Side-chain substitutions in an antibody Fv against a BolA-like protein

A lysine, set in a loop just past the end of a helix, marks this site on a BolA-like protein from Filarioidea. Around it lie hydrophobic helical side chains and several acidic residues. All structures here are computed, and the effect of each substitution is inferred from the predicted interface, not measured.

Target: MNVTLQKKLEMALKPTHLSVEDFSDGCGLKFRLVIVSDSFDNKTTLASHRLVYDVLKEEMQAIHALEIKTYTPEKWNAIDESEKTKTVY

Starting Fv: VH: EVQLLESGGGLVQPGGSLRLSCAASGFTISNLNSNWVRQAPGKGLEWVSSIFAFTGSTYYADSVKGRFTISRDNSKNTLYLQMNSLRAEDTAVYYCAGYIPNTREEVWGQGTTVTVSS VL: DIQMTQSPSSLSASVGDRVTITCRSSQRILIFLNWYQQKPGKAPKLLIFVASRLQSGVPSRFRGSGSETDFTLTISGLQPEDSATYYCQQDYITPLTFGGGTKVEIK

The two are predicted to dock like this:
Amino acid sequence: MNVTLQKKLEMALKPTHLSVEDFSDGCGLKFRLVIVSDSFDNKTTLASHRLVYDVLKEEMQAIHALEIKTYTPEKWNAIDESEKTKTVY
Amino acid sequence: EVQLLESGGGLVQPGGSLRLSCAASGFTISNLNSNWVRQAPGKGLEWVSSIFAFTGSTYYADSVKGRFTISRDNSKNTLYLQMNSLRAEDTAVYYCAGYIPNTREEVWGQGTTVTVSS
Amino acid sequence: DIQMTQSPSSLSASVGDRVTITCRSSQRILIFLNWYQQKPGKAPKLLIFVASRLQSGVPSRFRGSGSETDFTLTISGLQPEDSATYYCQQDYITPLTFGGGTKVEIK
């Protein structure tokens, strides 16, 4: 699943940074995503998350929890390195 | 200042082999989502192959799968397309193109011509 | 594979005209459609990505719209330098596929 998510997000969103963290437990598959992409430019956080859900529509049927943080490259480059570490779980 | 330059095109017989090179300058090839795109004489554009920066994953058009191999040599800052078992329908101008993830800028070379003929 | 059907295959228009080129995909591609301009003897140039985002340095007379399966490139106020062949291209799923092209000529 992790490799599948990574490939699908990479192909569609062409991210400048992509982090896929698996924190699955006995309740099911759980992932944390950090995605930096120009595809999010001029989008609200909600619209950006909807785009990610649409890209992963098939995979979402098997995922119990998905935590998403989306950035434009400009916003990502403007944040502190310590904040980047906190953003990647 | 960012440039791609193709080389290695030429005339080759059917069944032959050829390696195309795409030299990058002004940036590091390993940070580039890289593509080969071809255009047959008087025809439209056809995607051939991609290699992705982060994963190194490779993808191929069905028409070239098993015959062509995309690769890169980071020490030479160069992308390659190894073309084996060439056919007449592989005759085209071959472009290398790259997407720079940090800026979403797309850079194209000027193309190198491959002619497959007896 | 996702087939990209472009229309028209060619058109002729005057400077200052509005021209519209359409592109239809055989499957949903969400917003992941690019528009390229290619002049004779030159490499393609990216104009628009993710259906509607204008690439840096591209004049604002170019506009992309659409989603899912139906997409449009509009050139408002056609200029002599816009004489070229235009291609749509989906980059949602491999194999990446191009439309057949639309040749735009200036009268």

Numbering is sequential along each chain. Antibody residues are labelled heavy or light, and each step is compared with the template, the best design so far.

The first step changes heavy Tyr59, which rests on target Met11, to Met, and heavy Arg104, which lies against target Asp38, to Tyr. Together they are expected to hurt greatly. No reliable binding arrangement emerges, and the loss of the ring cannot be separated from that of the charge.

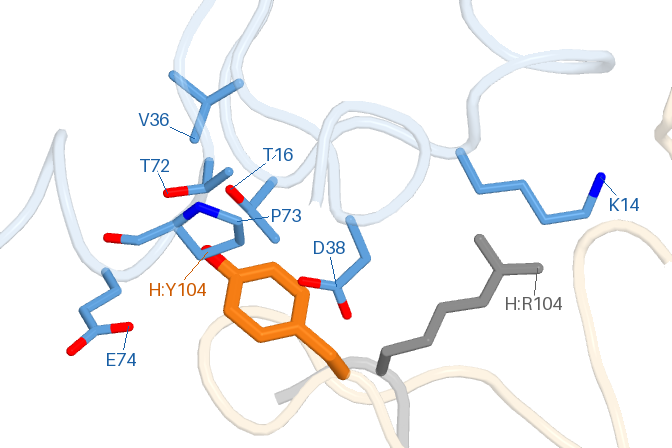
Heavy Arg104 to Tyr, laid onto the template's pose near target Asp38 and Glu74, with the old side chain gray, the new one orange and target residues blue. In every panel, a dashed line is a polar contact in that particular model; a bond that most other predictions lack is treated as absent in the text.

Next, heavy Pro101, against target Thr16, becomes Gly, and light Tyr92, against target Ala12, becomes Asp. A large setback is expected, with the complex left uncertain. Gly may loosen CDR-H3, or Asp may suit a nonpolar contact poorly.

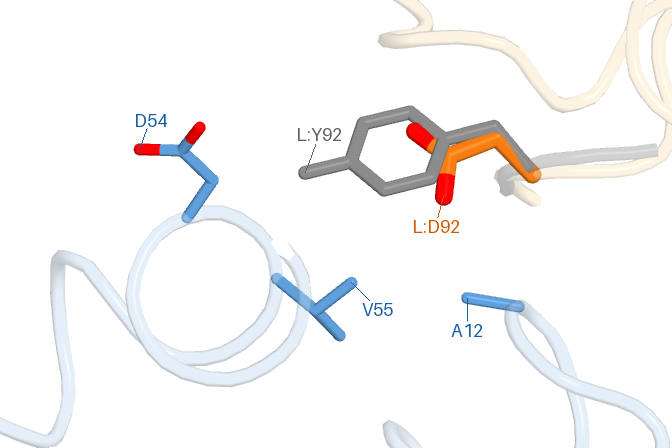
Light Tyr92 to Asp, laid onto the template's pose beside target Ala12, Asp54 and Val55.

In CDR-H2, heavy Thr55 touches target Gln6 and hydrogen-bonds to Glu10, while heavy Ser57 grazes target Lys7 and Glu10. Substituting Thr55 to His and Ser57 to Arg is expected to make little difference. Arg57 bonds to Gln6 and forms a salt bridge with Glu10, which also gains a hydrogen bond from heavy Tyr59. His55 loses Glu10, however, so gains and losses may cancel.

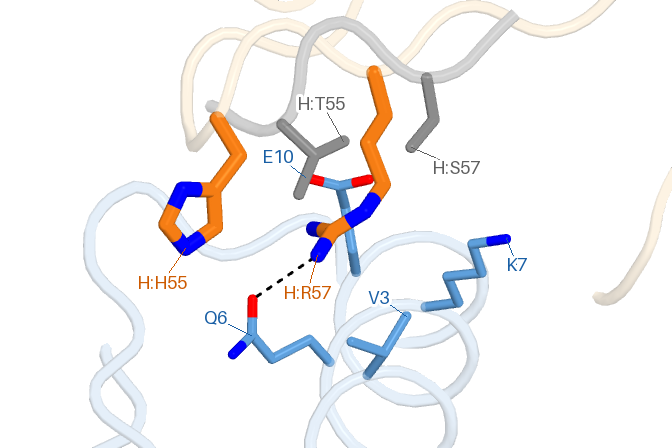
Heavy Thr55 to His and Ser57 to Arg, with target Gln6, Lys7 and Glu10.

Light Phe32 nestles among target Ala12, Leu13, Leu51 and Val55, and light Arg53 forms a salt bridge with target Asp41. Changing Phe32 to Tyr and Arg53 to Asn is expected to hurt badly. The Fv has no dependable placement. A hydroxyl in that hydrophobic patch is a plausible cause, though Asn53 may contribute.

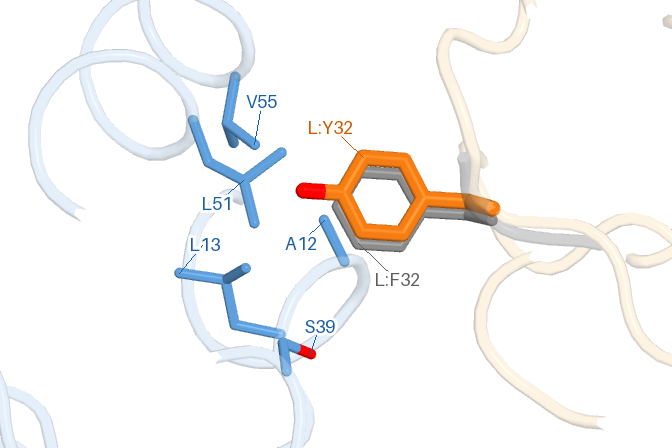
Light Phe32 to Tyr, laid onto the template's pose among target Ala12, Leu13, Leu51 and Val55.

Heavy Ala53, which has no steady target contact, then becomes Arg. This is expected to help, and the variant becomes the template. Arg53 hydrogen-bonds to the backbone of target Thr16, probably because its length brings a donor within reach. Heavy Phe54 also settles on target Pro15 and light Tyr92 on Val55, while heavy Thr55 loses packing against Glu10.

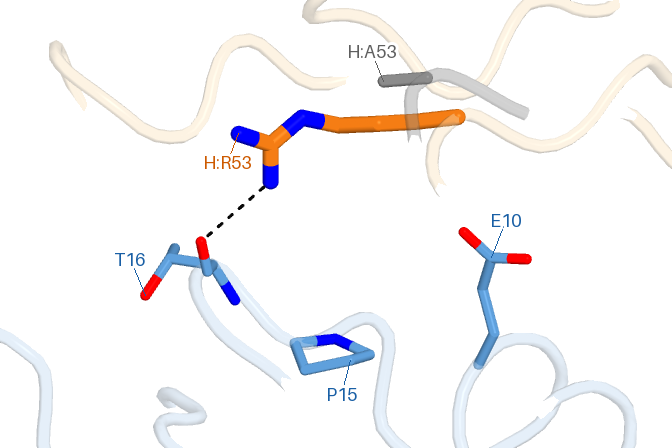
Heavy Ala53 to Arg, with target Glu10, Pro15 and Thr16.

The neighbouring heavy Phe52 covers target Glu10 and Met11. Substituting it to Asn is expected to hurt severely, and no clear complex is predicted. A small amide presumably cannot replace the ring's broad nonpolar face against this helix.

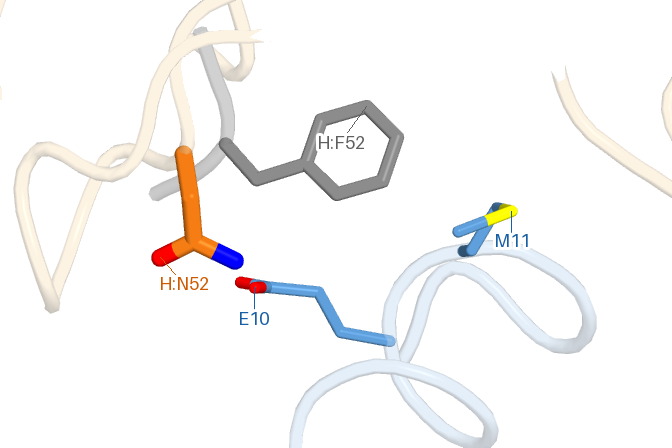
Heavy Phe52 to Asn, laid onto the template's pose by target Glu10 and Met11.

The following step changes heavy Tyr59, on target Met11, to Lys, and light Asp91 to Gly. Asp91 holds target Lys14 through packing, a salt bridge and a backbone hydrogen bond. The pair is expected to hurt greatly. The resulting pose is unreliable, and either the lost acid or a charge beside the methionine could be responsible.

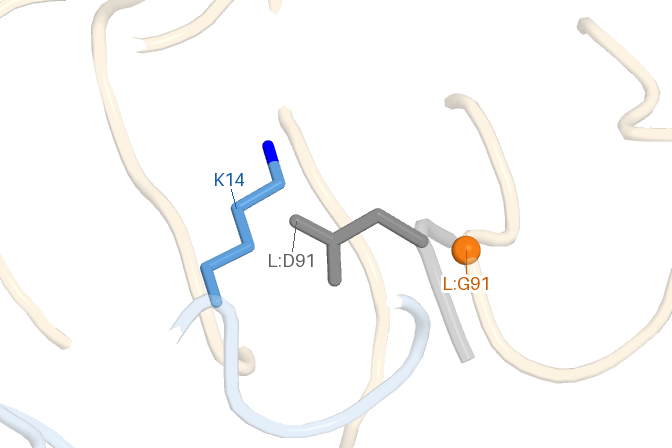
Light Asp91 to Gly, with target Lys14.

Light Asp91, the partner of target Lys14, is next changed to Leu, along with heavy Phe52, on target Glu10 and Met11, to Val. Heavy damage is expected here too, without a trustworthy pose. Leu cannot balance the lysine's charge and Val covers less than Phe, but their shares are unknown.

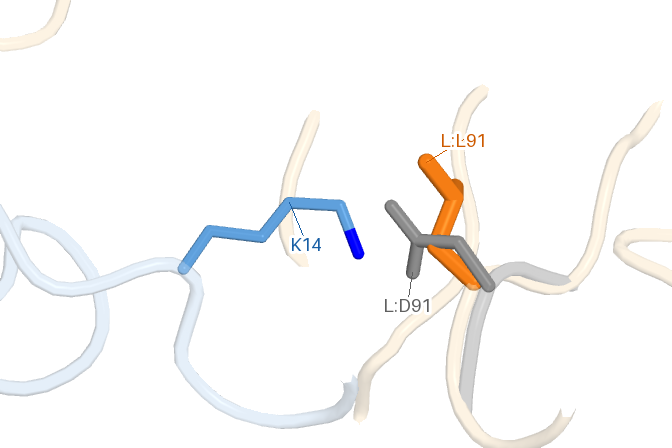
Light Asp91 to Leu, with target Lys14.

In CDR-H3, heavy Tyr99 hydrogen-bonds to target Asp38, whereas light Ile29 has no steady contact. Changing Tyr99 to Arg and Ile29 to Val is expected to help greatly, and both enter the template. Arg99 only brushes Asp38 and Val29 stays off the target, so the contacts do not explain the gain. Positive charge near the acid may contribute.

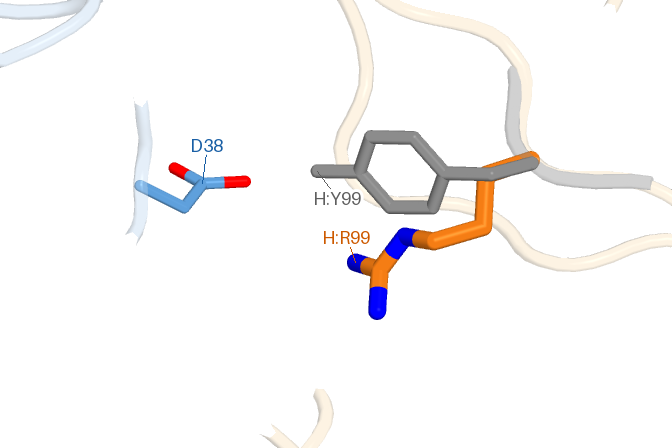
Heavy Tyr99 to Arg, with target Asp38.

Heavy Arg53, bonded to the target Thr16 backbone, then returns to Ala, and heavy Arg99, at the edge of target Asp38, to Tyr. The reversal is expected to hurt a great deal. Tyr99 regains its hydrogen bond, but Ala53 merely skims target Glu10. Light Val29 remains, so it seems unable to sustain the gains without the arginines.

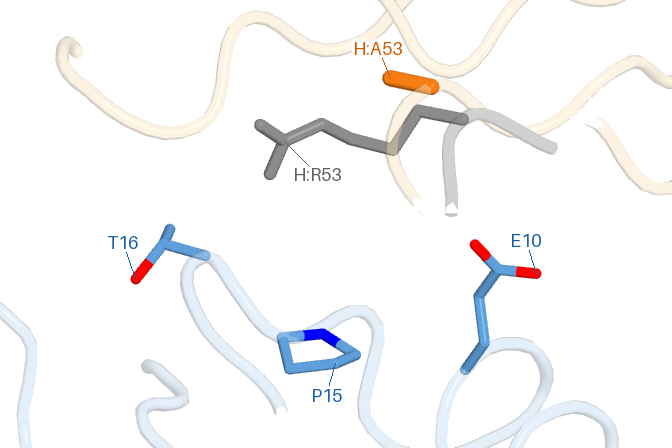
Heavy Arg53 to Ala, with target Glu10, Pro15 and Thr16.

Heavy Ser57, lightly touching target Lys7, becomes Glu. No real change is expected, although Glu57 forms a salt bridge with Lys7 and light Leu30 reaches target Leu51. The charge pair may scarcely repay the cost of shedding water.

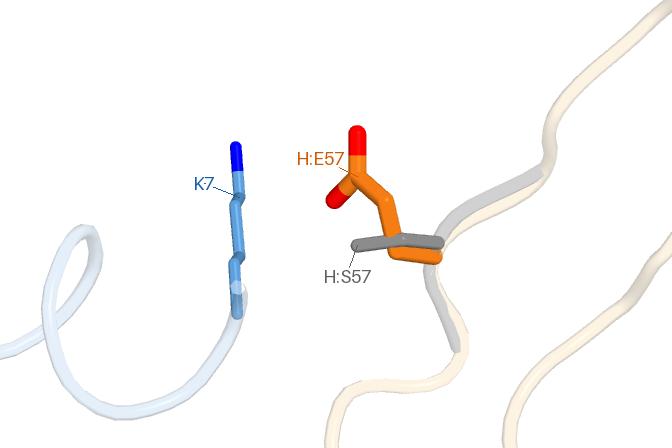
Heavy Ser57 to Glu, with target Lys7.

Another step substitutes heavy Pro101 to Thr and light Arg28 to Asn, residues that now only graze target Thr16 and Asp54, respectively. The expected effect is neutral. Thr101 packs against Thr16, Asn28 loses contact, and heavy Arg99 gains a salt bridge with target Asp38. Both positions appear to allow some variation.

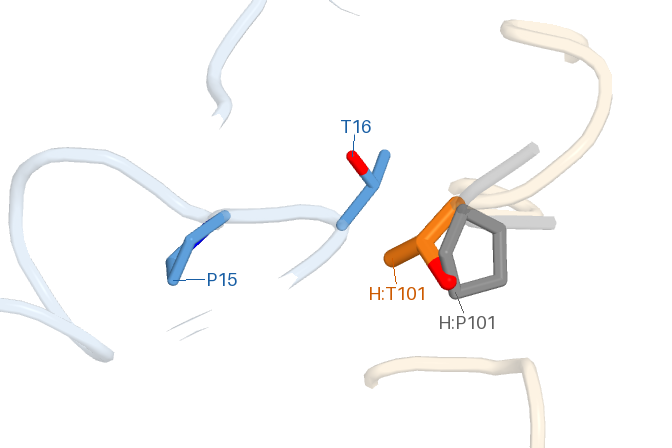
Heavy Pro101 to Thr, with target Pro15 and Thr16.

Heavy Pro101, just touching target Thr16, is then changed to Leu, and light Leu30, lying on target Asp54 and Val55, to Phe. This combination is expected to hurt. Leu101 meets Thr16, light Arg53 pairs with target Asp38 and light Ile93 reaches Met11, but Phe30 loses Val55. The rigid ring may fit this helix less well than Leu.

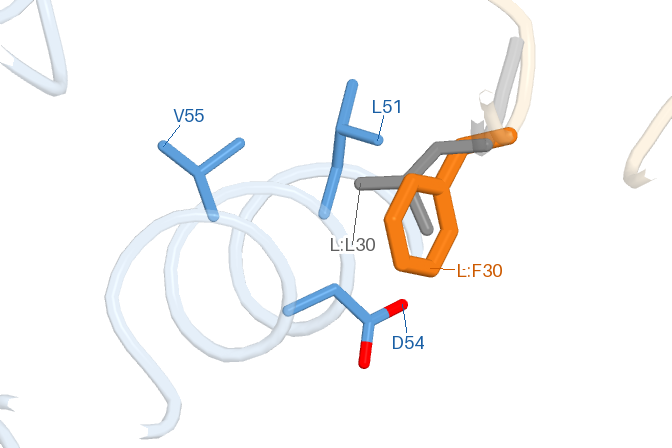
Light Leu30 to Phe, with target Leu51, Asp54 and Val55.

Light Leu30, on target Asp54 and Val55, next becomes Thr, while light Val50, on target Ser39, becomes Asn. A weaker interface is expected. Thr30 only skims target Leu51 and Asp54, and Asn50 only Asp38 and Ser39. Lost nonpolar packing probably outweighs the new contacts of heavy Ser57 with target Lys7 and light Tyr92 with the Asp54 backbone.

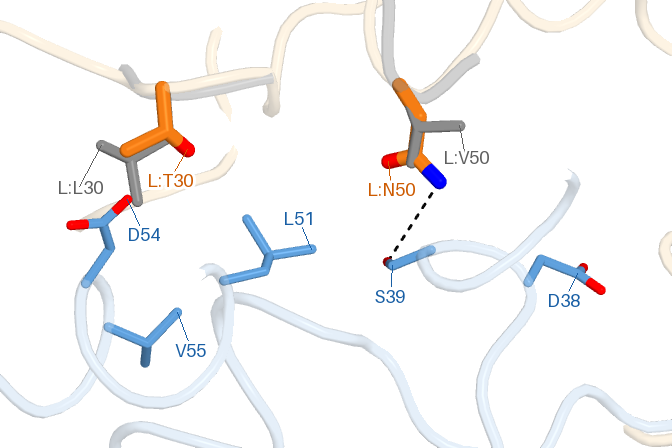
Light Leu30 to Thr and Val50 to Asn, with target Asp38, Ser39, Leu51, Asp54 and Val55.

Heavy Phe54 makes a backbone hydrogen bond with target Glu10 and spreads over Glu10, Pro15, Thr16, His17 and Leu18. Substituting it to Ser is expected to hurt. Ser54 hydrogen-bonds to Glu10 but gives up the packing, and heavy Thr55 leaves target Gln6. The position seems to need nonpolar bulk.

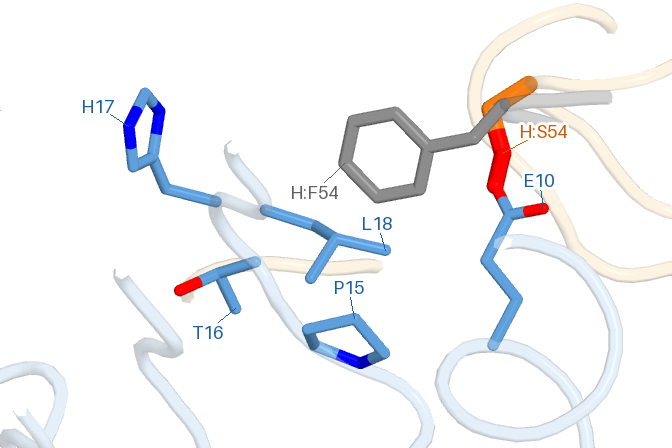
Heavy Phe54 to Ser, with target Glu10 and Pro15 through Leu18.

Heavy Phe54, spanning that same surface, is also changed to Leu, together with light Arg53, the salt-bridge partner of target Asp41, to Leu. The two are expected to help, and both are kept. Leu54 retains the backbone bond and packing at Glu10 and still covers Pro15, which may be all that is needed. Leu53 lies against target Asp38 and Asp41, and light Leu30 gains Leu51, while heavy Arg104 loses a salt bridge with Glu74. Neither substitution can be credited alone.

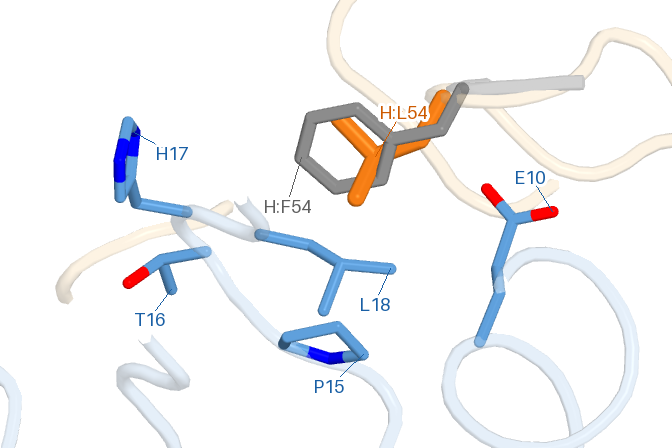
Heavy Phe54 to Leu, with target Glu10 and Pro15 through Leu18.

This variant is the best overall, with a confidently predicted interface far better than that of the start. It carries heavy Arg53, Leu54 and Arg99 and light Val29 and Leu53.

Final Fv: VH: EVQLLESGGGLVQPGGSLRLSCAASGFTISNLNSNWVRQAPGKGLEWVSSIFRLTGSTYYADSVKGRFTISRDNSKNTLYLQMNSLRAEDTAVYYCAGRIPNTREEVWGQGTTVTVSS VL: DIQMTQSPSSLSASVGDRVTITCRSSQRVLIFLNWYQQKPGKAPKLLIFVASLLQSGVPSRFRGSGSETDFTLTISGLQPEDSATYYCQQDYITPLTFGGGTKVEIK

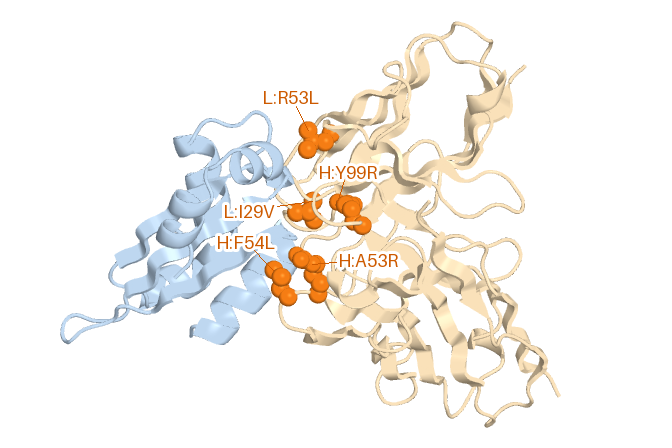
The final complex, with the target pale blue, the Fv pale orange and side chains differing from the start as orange spheres.

The predictions favor nonpolar cover on the target's helices and adjoining loop: aromatic heavy Phe52 and Tyr59 on Met11, heavy Leu54 on Glu10 and Pro15, and light Phe32 and Leu30 around Leu51 and Val55. They also favor an acid at light position 91 for target Lys14, a long donor at heavy 53 for the target Pro15 and Thr16 backbone, and arginines at heavy 99 and 104 near target Asp38. Only heavy 52, 53 and 54 among these were changed singly, so the other preferences are less certain.

The predictions argue against small polar residues at heavy 52 and 54 and, more tentatively, against a hydroxyl on light Phe32, replacing light Leu30 with Phe or Thr, or removing the acid from light 91. Salt bridges are not equally valuable: those added from heavy 57 bring no expected gain, and the one from light 53 appears dispensable.